Scientist: The surface our binder covers on this DUF1292 domain-containing protein is mostly strands and loops, with greasy and aromatic side chains set among many acidic ones. The binder is a nanobody, and both chains are numbered sequentially.
Target: MTEGHLRILGFEKETDESDESNPFYYYILDVTPGLSFITQPSDEVENGEWTVEMFEVAEIKIKDFKELSTLLEILNKNKDE
Starting nanobody: EVQLVESGGGLVQPGGSLRLSCAASGYTSRLILSGWYRQAPGKGREFVAAIFYRDYERYADSVKGRFTISRDNSKNTVYLQMNSLRAEDTAVYYCAASRFRASSYDYWGQGTQVTVSS

Predicted structure:
């Protein structure tokens, strides 16, 4: 999926400048305090294709915008606020 | 809270090697960055290496090809393998870690001295 897709889904850009000479950014989205999604760092993105992982559950990887959109709809509909 | 404890520092000759360890304890879930900074006398603290999230390794240009960062999740320990050491690598090395959604490192160790001298 693209960065435009990530923004449509409500992902927020985070910039890391730990190495001032080689900064990078990534995207995150919180669904609940224990359930979040994260991307690879910007300099590891190949051909503009972003992959979304479930934070601390890296076996769950999502590349398709429509699949992720549907999943987020289900999660947001069924979570306790 | 997270507590970080460095070990493995010491005195070594130029061209030698050292392996630093950073053991993490306490509530270690949701850490997103774990890595190393160093500070030489009279200088500012500088970035050395880090692991972002799962596997993404980062290195300062000055240490690329000489230092390798790694992690053993079963021990909650991050390692810095330092090879081909030079006099300019002499510093106190600090382990640091950051939680998810933090823009800066939240946790710091006490430091371990590395001295590279003939």
């Amino acid at each position: 999926m693209t960065e435009g897709h990530l923004r449509i889904l409500g992902f927020e850009k985070e910039t890391d400048e730990s190495d001032e000479s080689n900064p990078f950014y990534y995207y995150i989205l919180d669904v609940t305090p224990g359930l979040s999604f994260i991307t690879q760092p910007s300099d590891e993105v190949e051909n503009g294709e972003w992959t979304v992982e479930m934070f601390e559950v890296a076996e769950i990887k999502i590349k398709d915008f429509k699949e992720l959109s549907t999943l987020l709809e289900i999660l947001n509909k069924n979570k306790d606020e | 809270e997270v507590q970080l404890v460095e070990s493995g520092g010491g005195l070594v000759q130029p061209g030698g090697s050292l392996r630093l360890s950073c053991a993490a304890s306490g509530y270690t879930s949701r850490l997103i960055l774990s890595g190393w900074y160093r500070q030489a006398p009279g200088k500012g603290r500088e970035f050395v290496a880090a692991i972002f999230y799962r596997d993404y390794e980062r290195y300062a240009d000055s240490v690329k090809g000489r230092f390798t960062i790694s992690r053993d999740n079963s021990k909650n320990t991050v390692y810095l393998q330092m090879n081909s050491l030079r006099a300019e690598d002499t510093a106190v090395y600090y382990c640091a870690a950051s939680r998810f959604r933090a823009s800066s490192y939240d946790y710091w160790g006490q430091g371990t001295q590395v001295t590279v001298s003939s």
What holds the starting complex together?

Colleague: In the model, three nanobody arginines face acids: R101 in CDR3 forms salt bridges with target E12 and D30, R58 in CDR2 pairs with target D43, and R30 in CDR1 lies near target E56. Between them, the binder's I32, F52, Y53 and F100 cover a greasy patch made of target F24, Y26, I28, I38 and F55. None of this is measured: both the structures and the effects on binding are computed, judged from how a structure prediction model rates each interface.

Scientist: The first design changes three CDR2 residues: Y56->D, R58->K and Y59->E. How does it compare with the parent?

Colleague: It is predicted to destabilize the complex strongly, so the starting nanobody remains the parent. There, Y56 rests against target Q40, P41 and E44, R58 pairs with D43, and Y59 makes only light contact with D19 and N22. The model finds no reliable placement for the variant. Two new acids near an acidic surface probably cause repulsion, though the three mutations can't be separated.

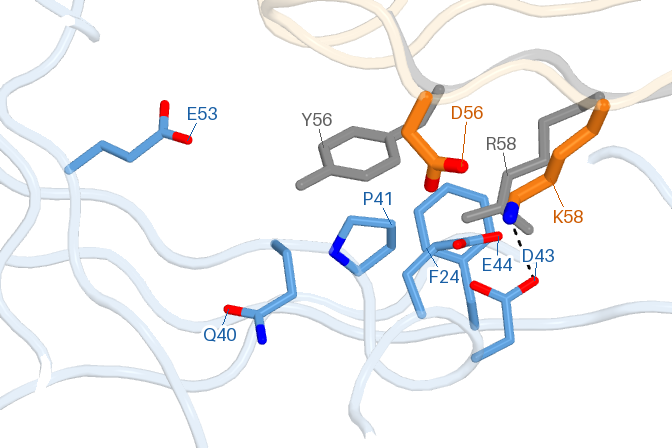
Y56->D and R58->K, old side chains in gray and new ones in orange, with target residues including P41, D43 and E44 in blue. These views use one predicted model apiece and draw its polar contacts as dashes; the description keeps to bonds found in a majority of the models.

Scientist: What about F52->A, Y53->E and R54->K, also in CDR2?

Colleague: Predicted affinity falls sharply, and the parent stays. F52 covers target F24, Y26 and P41, while Y53 lies on I38 and F55 and hydrogen-bonds to the backbone of M54 and E56. R54 touches A58 but sits close to K61, a like charge that lysine would keep. The variant's pose is unreliable. A likely reason is the loss of two aromatic rings from a greasy patch.

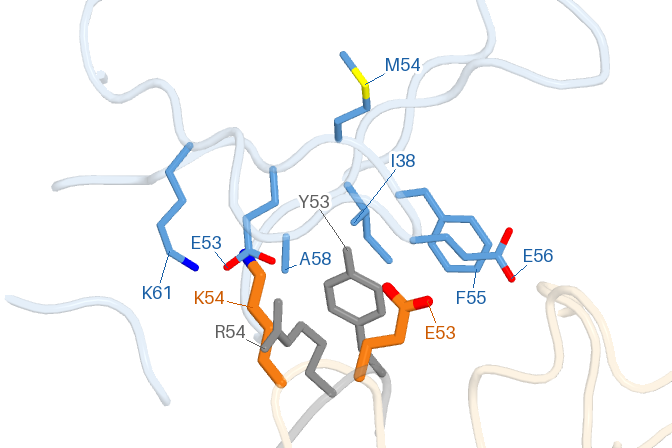
Y53->E and R54->K, laid onto the earlier design's pose, near target I38, F55, A58 and K61.

Scientist: Now R54->F with R58->L. Does a greasier CDR2 help?

Colleague: It underperforms the parent in silico, so nothing is carried forward. F54 finds new neighbors in target T39, Q40, P41, T51 and E53. L58, however, keeps only light contact around F24 and loses the salt bridge with D43. Y56 gains a hydrogen bond to D43, which evidently doesn't make up for it. Losing the charge pair is the plausible cost.

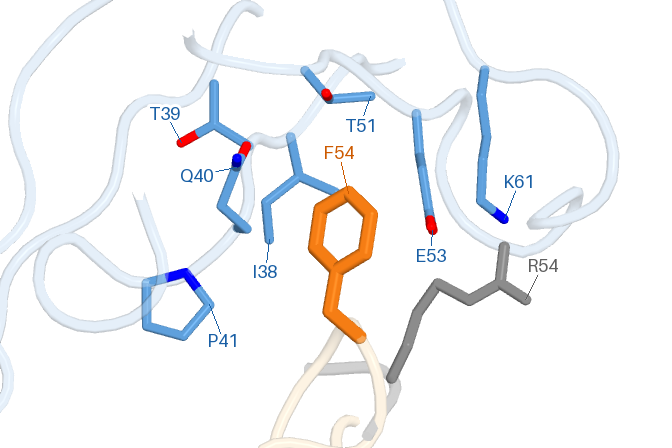
R54->F, with the old binder laid onto the new pose, near target T39, Q40, P41 and E53.

Scientist: The next design combines L33->F in CDR1 with R54->S and Y56->W in CDR2.

Colleague: Predicted binding is reduced, and the parent is unchanged. L33 only grazes target D16 and S18, R54 touches A58, and Y56 lies on Q40, P41 and E44. With no dependable pose for the variant, there are no new contacts to compare, and the old ones don't say which mutation does the harm.

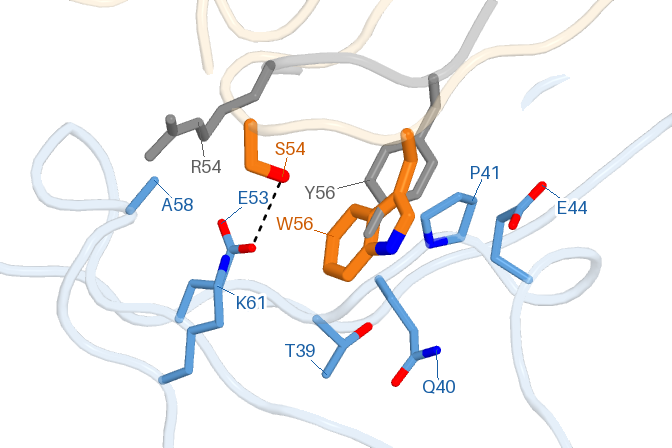
R54->S and Y56->W near target Q40, P41, E44, A58 and K61.

Scientist: And L31->Y and I32->V in CDR1, together with Y53->L in CDR2?

Colleague: Predicted binding is essentially unchanged, so the parent is kept. Y31 touches target F55 as lightly as L31 does, and V32 has a looser hold on Y26 and I38 than isoleucine. L53 stays against I38 and F55 and reaches E53, but gives up tyrosine's hydrogen bonds to the M54 and E56 backbone. Leucine probably gets by here because much of this spot is greasy.

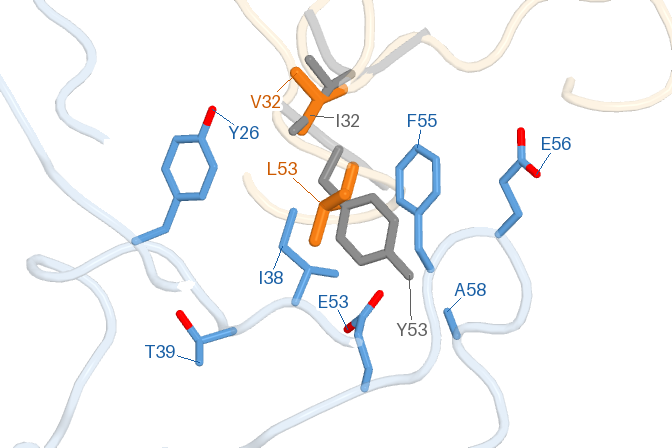
I32->V and Y53->L near target Y26, I38, E53 and F55.

Scientist: Next come F52->I and Y59->R in CDR2, with F100->N in CDR3.

Colleague: This design is predicted to destabilize the complex, and the parent stays. I52 still covers target F24 and P41 but loses Y26. R59 does no more than Y59 did. F100 lies on I28, S36 and F55, whereas N100 has no lasting contact at all. A small polar side chain is probably a poor match for that greasy spot, even though R30 gains a salt bridge with D30.

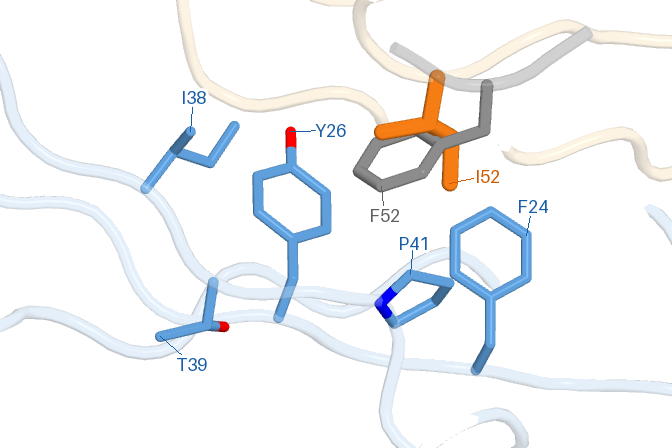
F52->I near target F24, Y26, I38 and P41.

Scientist: What do R54->Q in CDR2 and Y105->S in CDR3 do?

Colleague: Together they outperform the parent in silico, so this design becomes the new parent. Q54 keeps the contact with target A58 without arginine's positive charge near K61, and easing that repulsion may help. S105 gives up only a light touch on S18. I32 loses its contact with I38, while R30 now reaches E56.

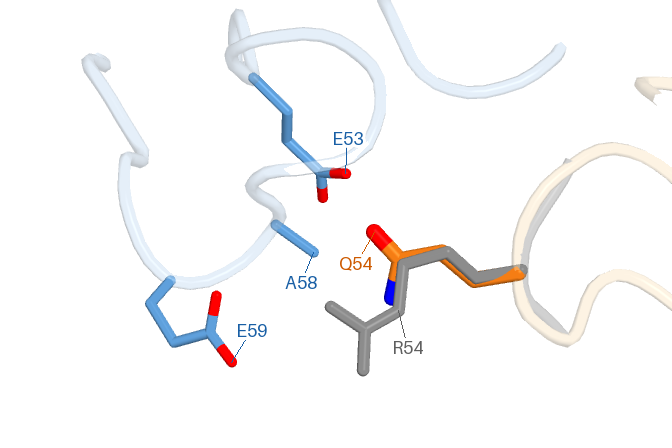
R54->Q near target E53, A58 and E59.

Scientist: From that parent, R30->H in CDR1 joins Q54->Y and Y56->F in CDR2.

Colleague: Predicted affinity drops a long way, and the parent holds. Y54 actually gains contacts, touching target E53 and hydrogen-bonding to the backbone of V57 and A58. F56 keeps P41 and E44 but loses Q40. H30 stays on F55 but loses the salt bridge with E56, perhaps because histidine is mostly uncharged at neutral pH. Even so, the contacts don't account for so large a fall.

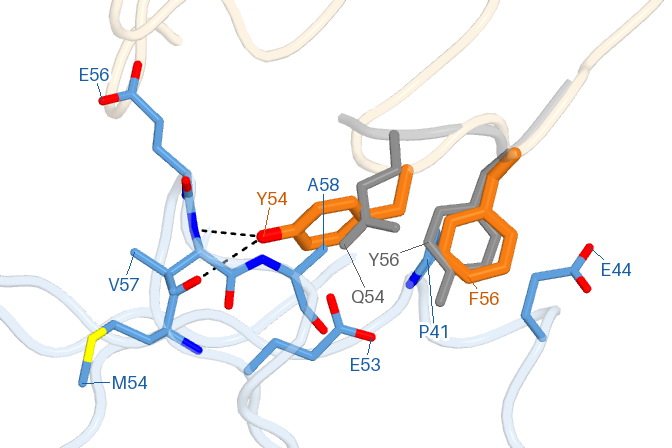
Q54->Y and Y56->F near target P41, E44, E53, V57 and A58.

Scientist: Then L33->R in CDR1, Y53->W in CDR2 and F100->I in CDR3.

Colleague: This one is predicted to stabilize the complex, and all three mutations are carried forward. R33 forms a salt bridge with target D16 and hydrogen-bonds to S18, where leucine did little. W53 spreads over F24, Y26, I38, P41 and F55 and hydrogen-bonds to the T39 backbone. I100 keeps I28 and F55 but loses S36. The added charge pair and the larger aromatic surface are the likely gains, though their shares can't be split.

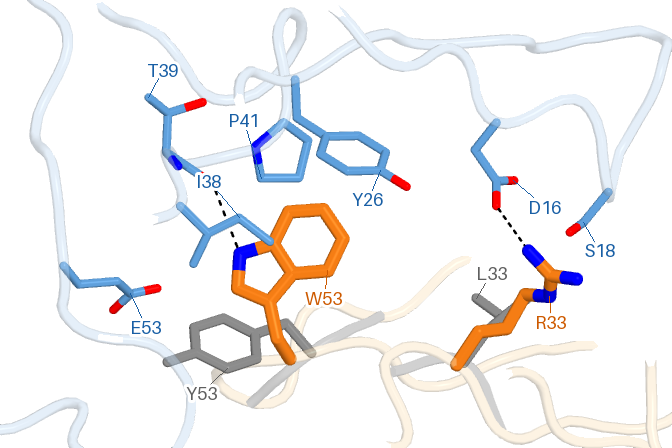
L33->R and Y53->W near target D16, S18, Y26, I38, T39 and P41.

Scientist: How does the new parent take F52->E and R58->Q in CDR2, plus R101->S in CDR3?

Colleague: Badly: predicted binding is greatly reduced, and the parent stays. F52 now lies against target D16 and F24, R58 pairs with D43 and E44, and R101 pairs with E12, E14 and D30. The model can't place the variant reliably. Removing two positive charges and adding a negative one probably works against such an acidic surface.

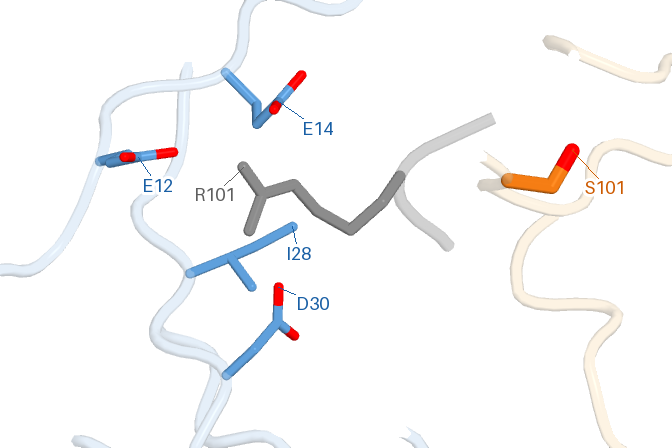
R101->S, laid onto the earlier design's pose, near target E12, E14, I28 and D30.

Scientist: Would R30->G in CDR1 with W53->Y in CDR2 be tolerated?

Colleague: Not well; it underperforms the parent in silico and is dropped. R30's side chain hydrogen-bonds to target S36 and to the backbone of P33 and G34. G30 keeps only the hydrogen bond from its own backbone to E56. Y53 gains hydrogen bonds to E53 and the M54 backbone, but loses F24, Y26 and P41. Less side chain at both positions is a reasonable explanation.

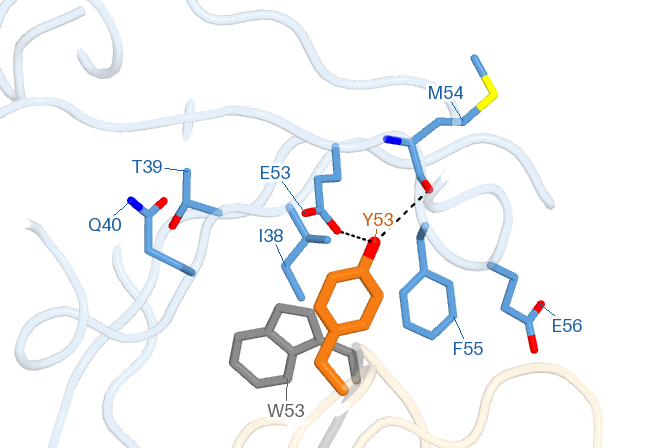
W53->Y near target I38, T39, E53, M54 and F55.

Scientist: Now R30->S and L31->Y in CDR1, with I100->L in CDR3.

Colleague: Predicted affinity falls steeply, so the parent remains. S30 still meets target F55 and hydrogen-bonds to E56, but the short side chain no longer bonds to S36 or to the backbone of P33 and G34. Y31 stays peripheral, and L100 touches I28 and F55 just as isoleucine does. Losing R30's reach may contribute, but the contacts look too similar to explain the full drop.

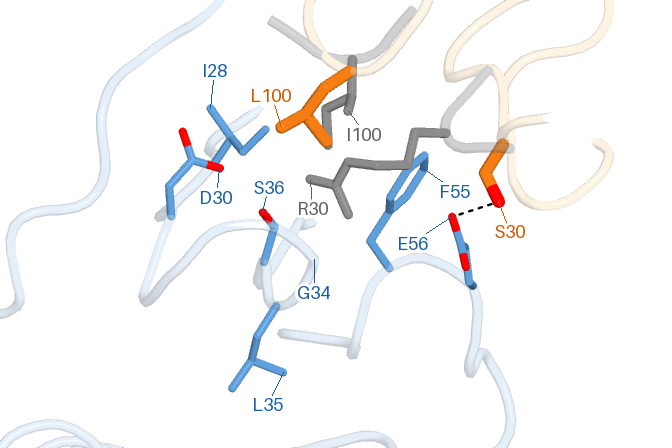
R30->S and I100->L near target I28, G34, S36, F55 and E56.

Scientist: Next, R33->L in CDR1, F52->V in CDR2 and I100->M in CDR3.

Colleague: The complex is predicted to be strongly destabilized, and the parent stays. L33 is back to grazing target D16 and S18, without the salt bridge. V52 keeps F24 but loses D16. M100 holds I28 and F55 and adds S36, so position 100 shows no obvious loss. The missing charge pair at D16 is the clearest suspect, though not an isolated one.

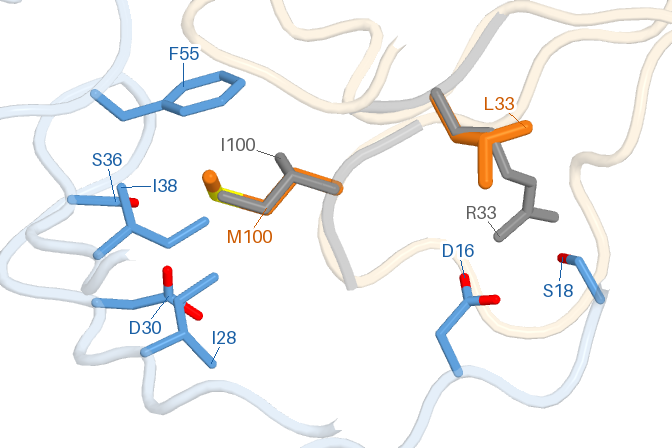
R33->L and I100->M near target D16, S18, I28, S36 and F55.

Scientist: What if R30->E and L31->I in CDR1 are paired with I100->H in CDR3?

Colleague: Predicted binding is reduced, and the parent is kept. E30 still hydrogen-bonds to the target's G34 backbone, but loses P33, S36 and F55. I31 changes nothing visible. H100 gains a hydrogen bond to D30 yet loses F55, and R101 no longer touches I28. A negative charge at position 30, close to E56, is probably unfavorable.

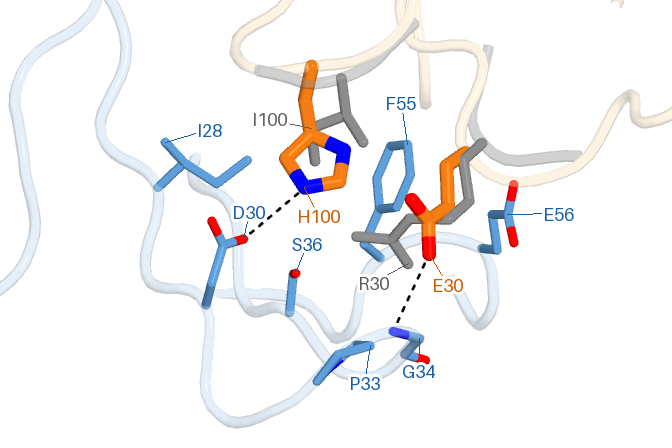
R30->E and I100->H near target I28, D30, G34, S36, F55 and E56.

Scientist: And L31->Q in CDR1 with W53->I and Y56->R in CDR2?

Colleague: It ranks below the parent in silico, so it goes no further. R56 forms salt bridges with target E44 and E53, while R58 loses its own with E44. I53 keeps Y26, I38 and P41 but loses F24, F55 and the hydrogen bond to the T39 backbone. Q31 remains at the edge. The smaller, non-aromatic side chain at position 53 may outweigh what R56 adds.

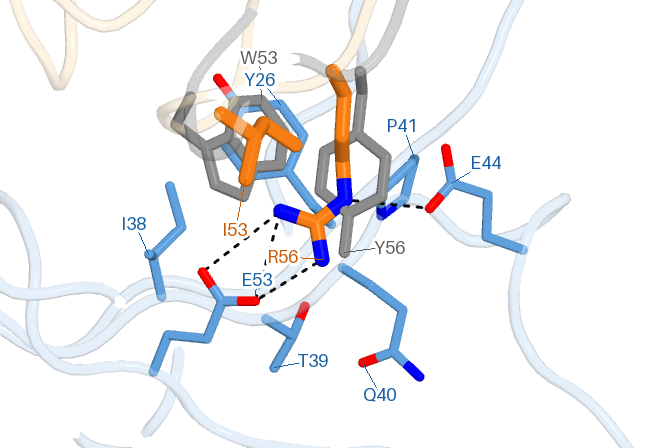
W53->I and Y56->R near target Y26, I38, T39, P41, E44 and E53.

Scientist: Here R30->Y in CDR1 comes with Y56->E and R58->S in CDR2.

Colleague: Predicted affinity collapses, and the parent stands. It loses R30's bonds around target P33, G34 and S36 and R58's salt bridges with D43 and E44, while E56 arrives where Y56 met E44. No trustworthy pose emerges. Again, the likely trouble is less positive charge and more negative charge facing acids.

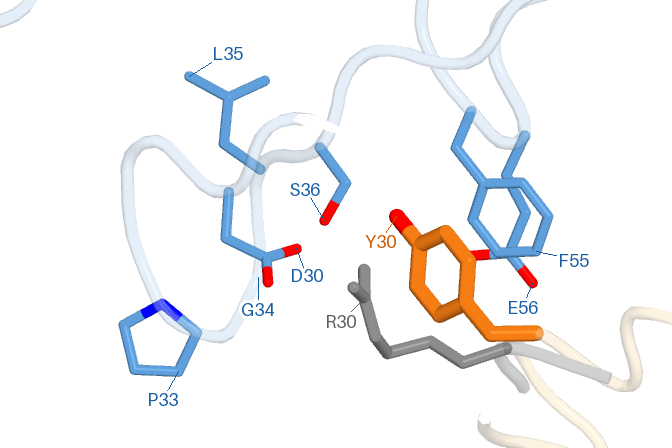
R30->Y, laid onto the earlier design's pose, near target P33, G34, S36, F55 and E56.

Scientist: What happens with Y56->R in CDR2 and S104->G and S105->Y in CDR3?

Colleague: Predicted binding is improved, and this design replaces the parent. R56 keeps target P41 and forms a salt bridge with E44, although R58 loses its own bridge there. Y105 hydrogen-bonds to S18 and rests against it, where serine made no lasting contact; G104 touches nothing. W53 does lose F55. The new charge pair and the tyrosine contact both plausibly help, but the design doesn't separate them.

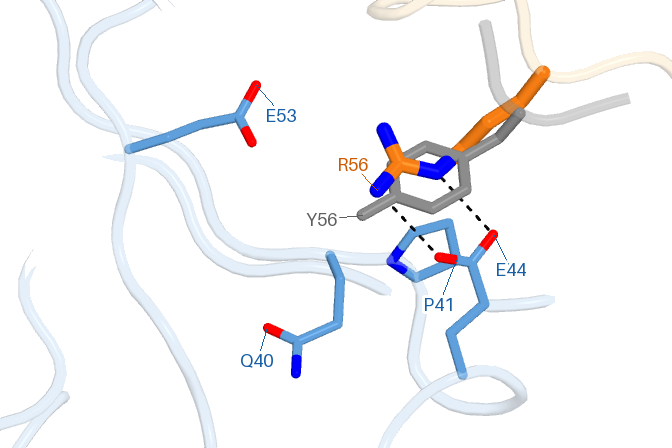
Y56->R near target Q40, P41, E44 and E53.

Scientist: So which design ends up best overall?

Colleague: That last one, which is predicted to bind far better than the starting nanobody.
Best nanobody: EVQLVESGGGLVQPGGSLRLSCAASGYTSRLIRSGWYRQAPGKGREFVAAIFWQDRERYADSVKGRFTISRDNSKNTVYLQMNSLRAEDTAVYYCAASRIRASGYDYWGQGTQVTVSS

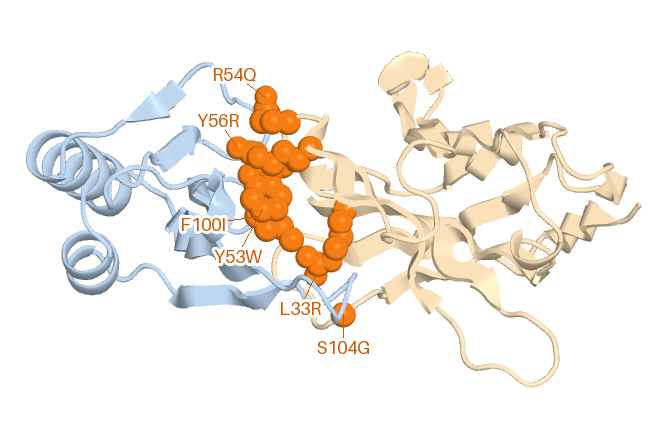
The whole final complex, target in pale blue and binder in pale orange, with side chains that differ from the start as orange spheres.

Scientist: What does this target want from a binder, then?

Colleague: The predictions favor positive charge facing its acids. Arginine is the best choice seen at positions 30, 33, 58 and 101, near target S36 and E56, D16, D43, and E12, E14 and D30 respectively. Every replacement of R30, R58 or R101 ranks lower, though always alongside other mutations. At position 56, arginine suits E44, but it appears in one losing design as well as the winning one.

The greasy patch calls for bulk: phenylalanine at 52, where alanine, isoleucine, valine and glutamate all sit in losing designs, and tryptophan at 53, ahead of tyrosine and isoleucine. Position 100 favors isoleucine; polar asparagine and histidine fare worse, but so do leucine and methionine, for less obvious reasons. At 54, near K61, neutral glutamine does best. Position 105 is unsettled, since serine and tyrosine each arrive in an improved design.

Above all, avoid acids on the binder's contact surface: every design that introduces one is predicted to bind worse. Those mutations always come in combination, so this is a strong hint rather than proof, and whether any of these designs truly binds remains unknown.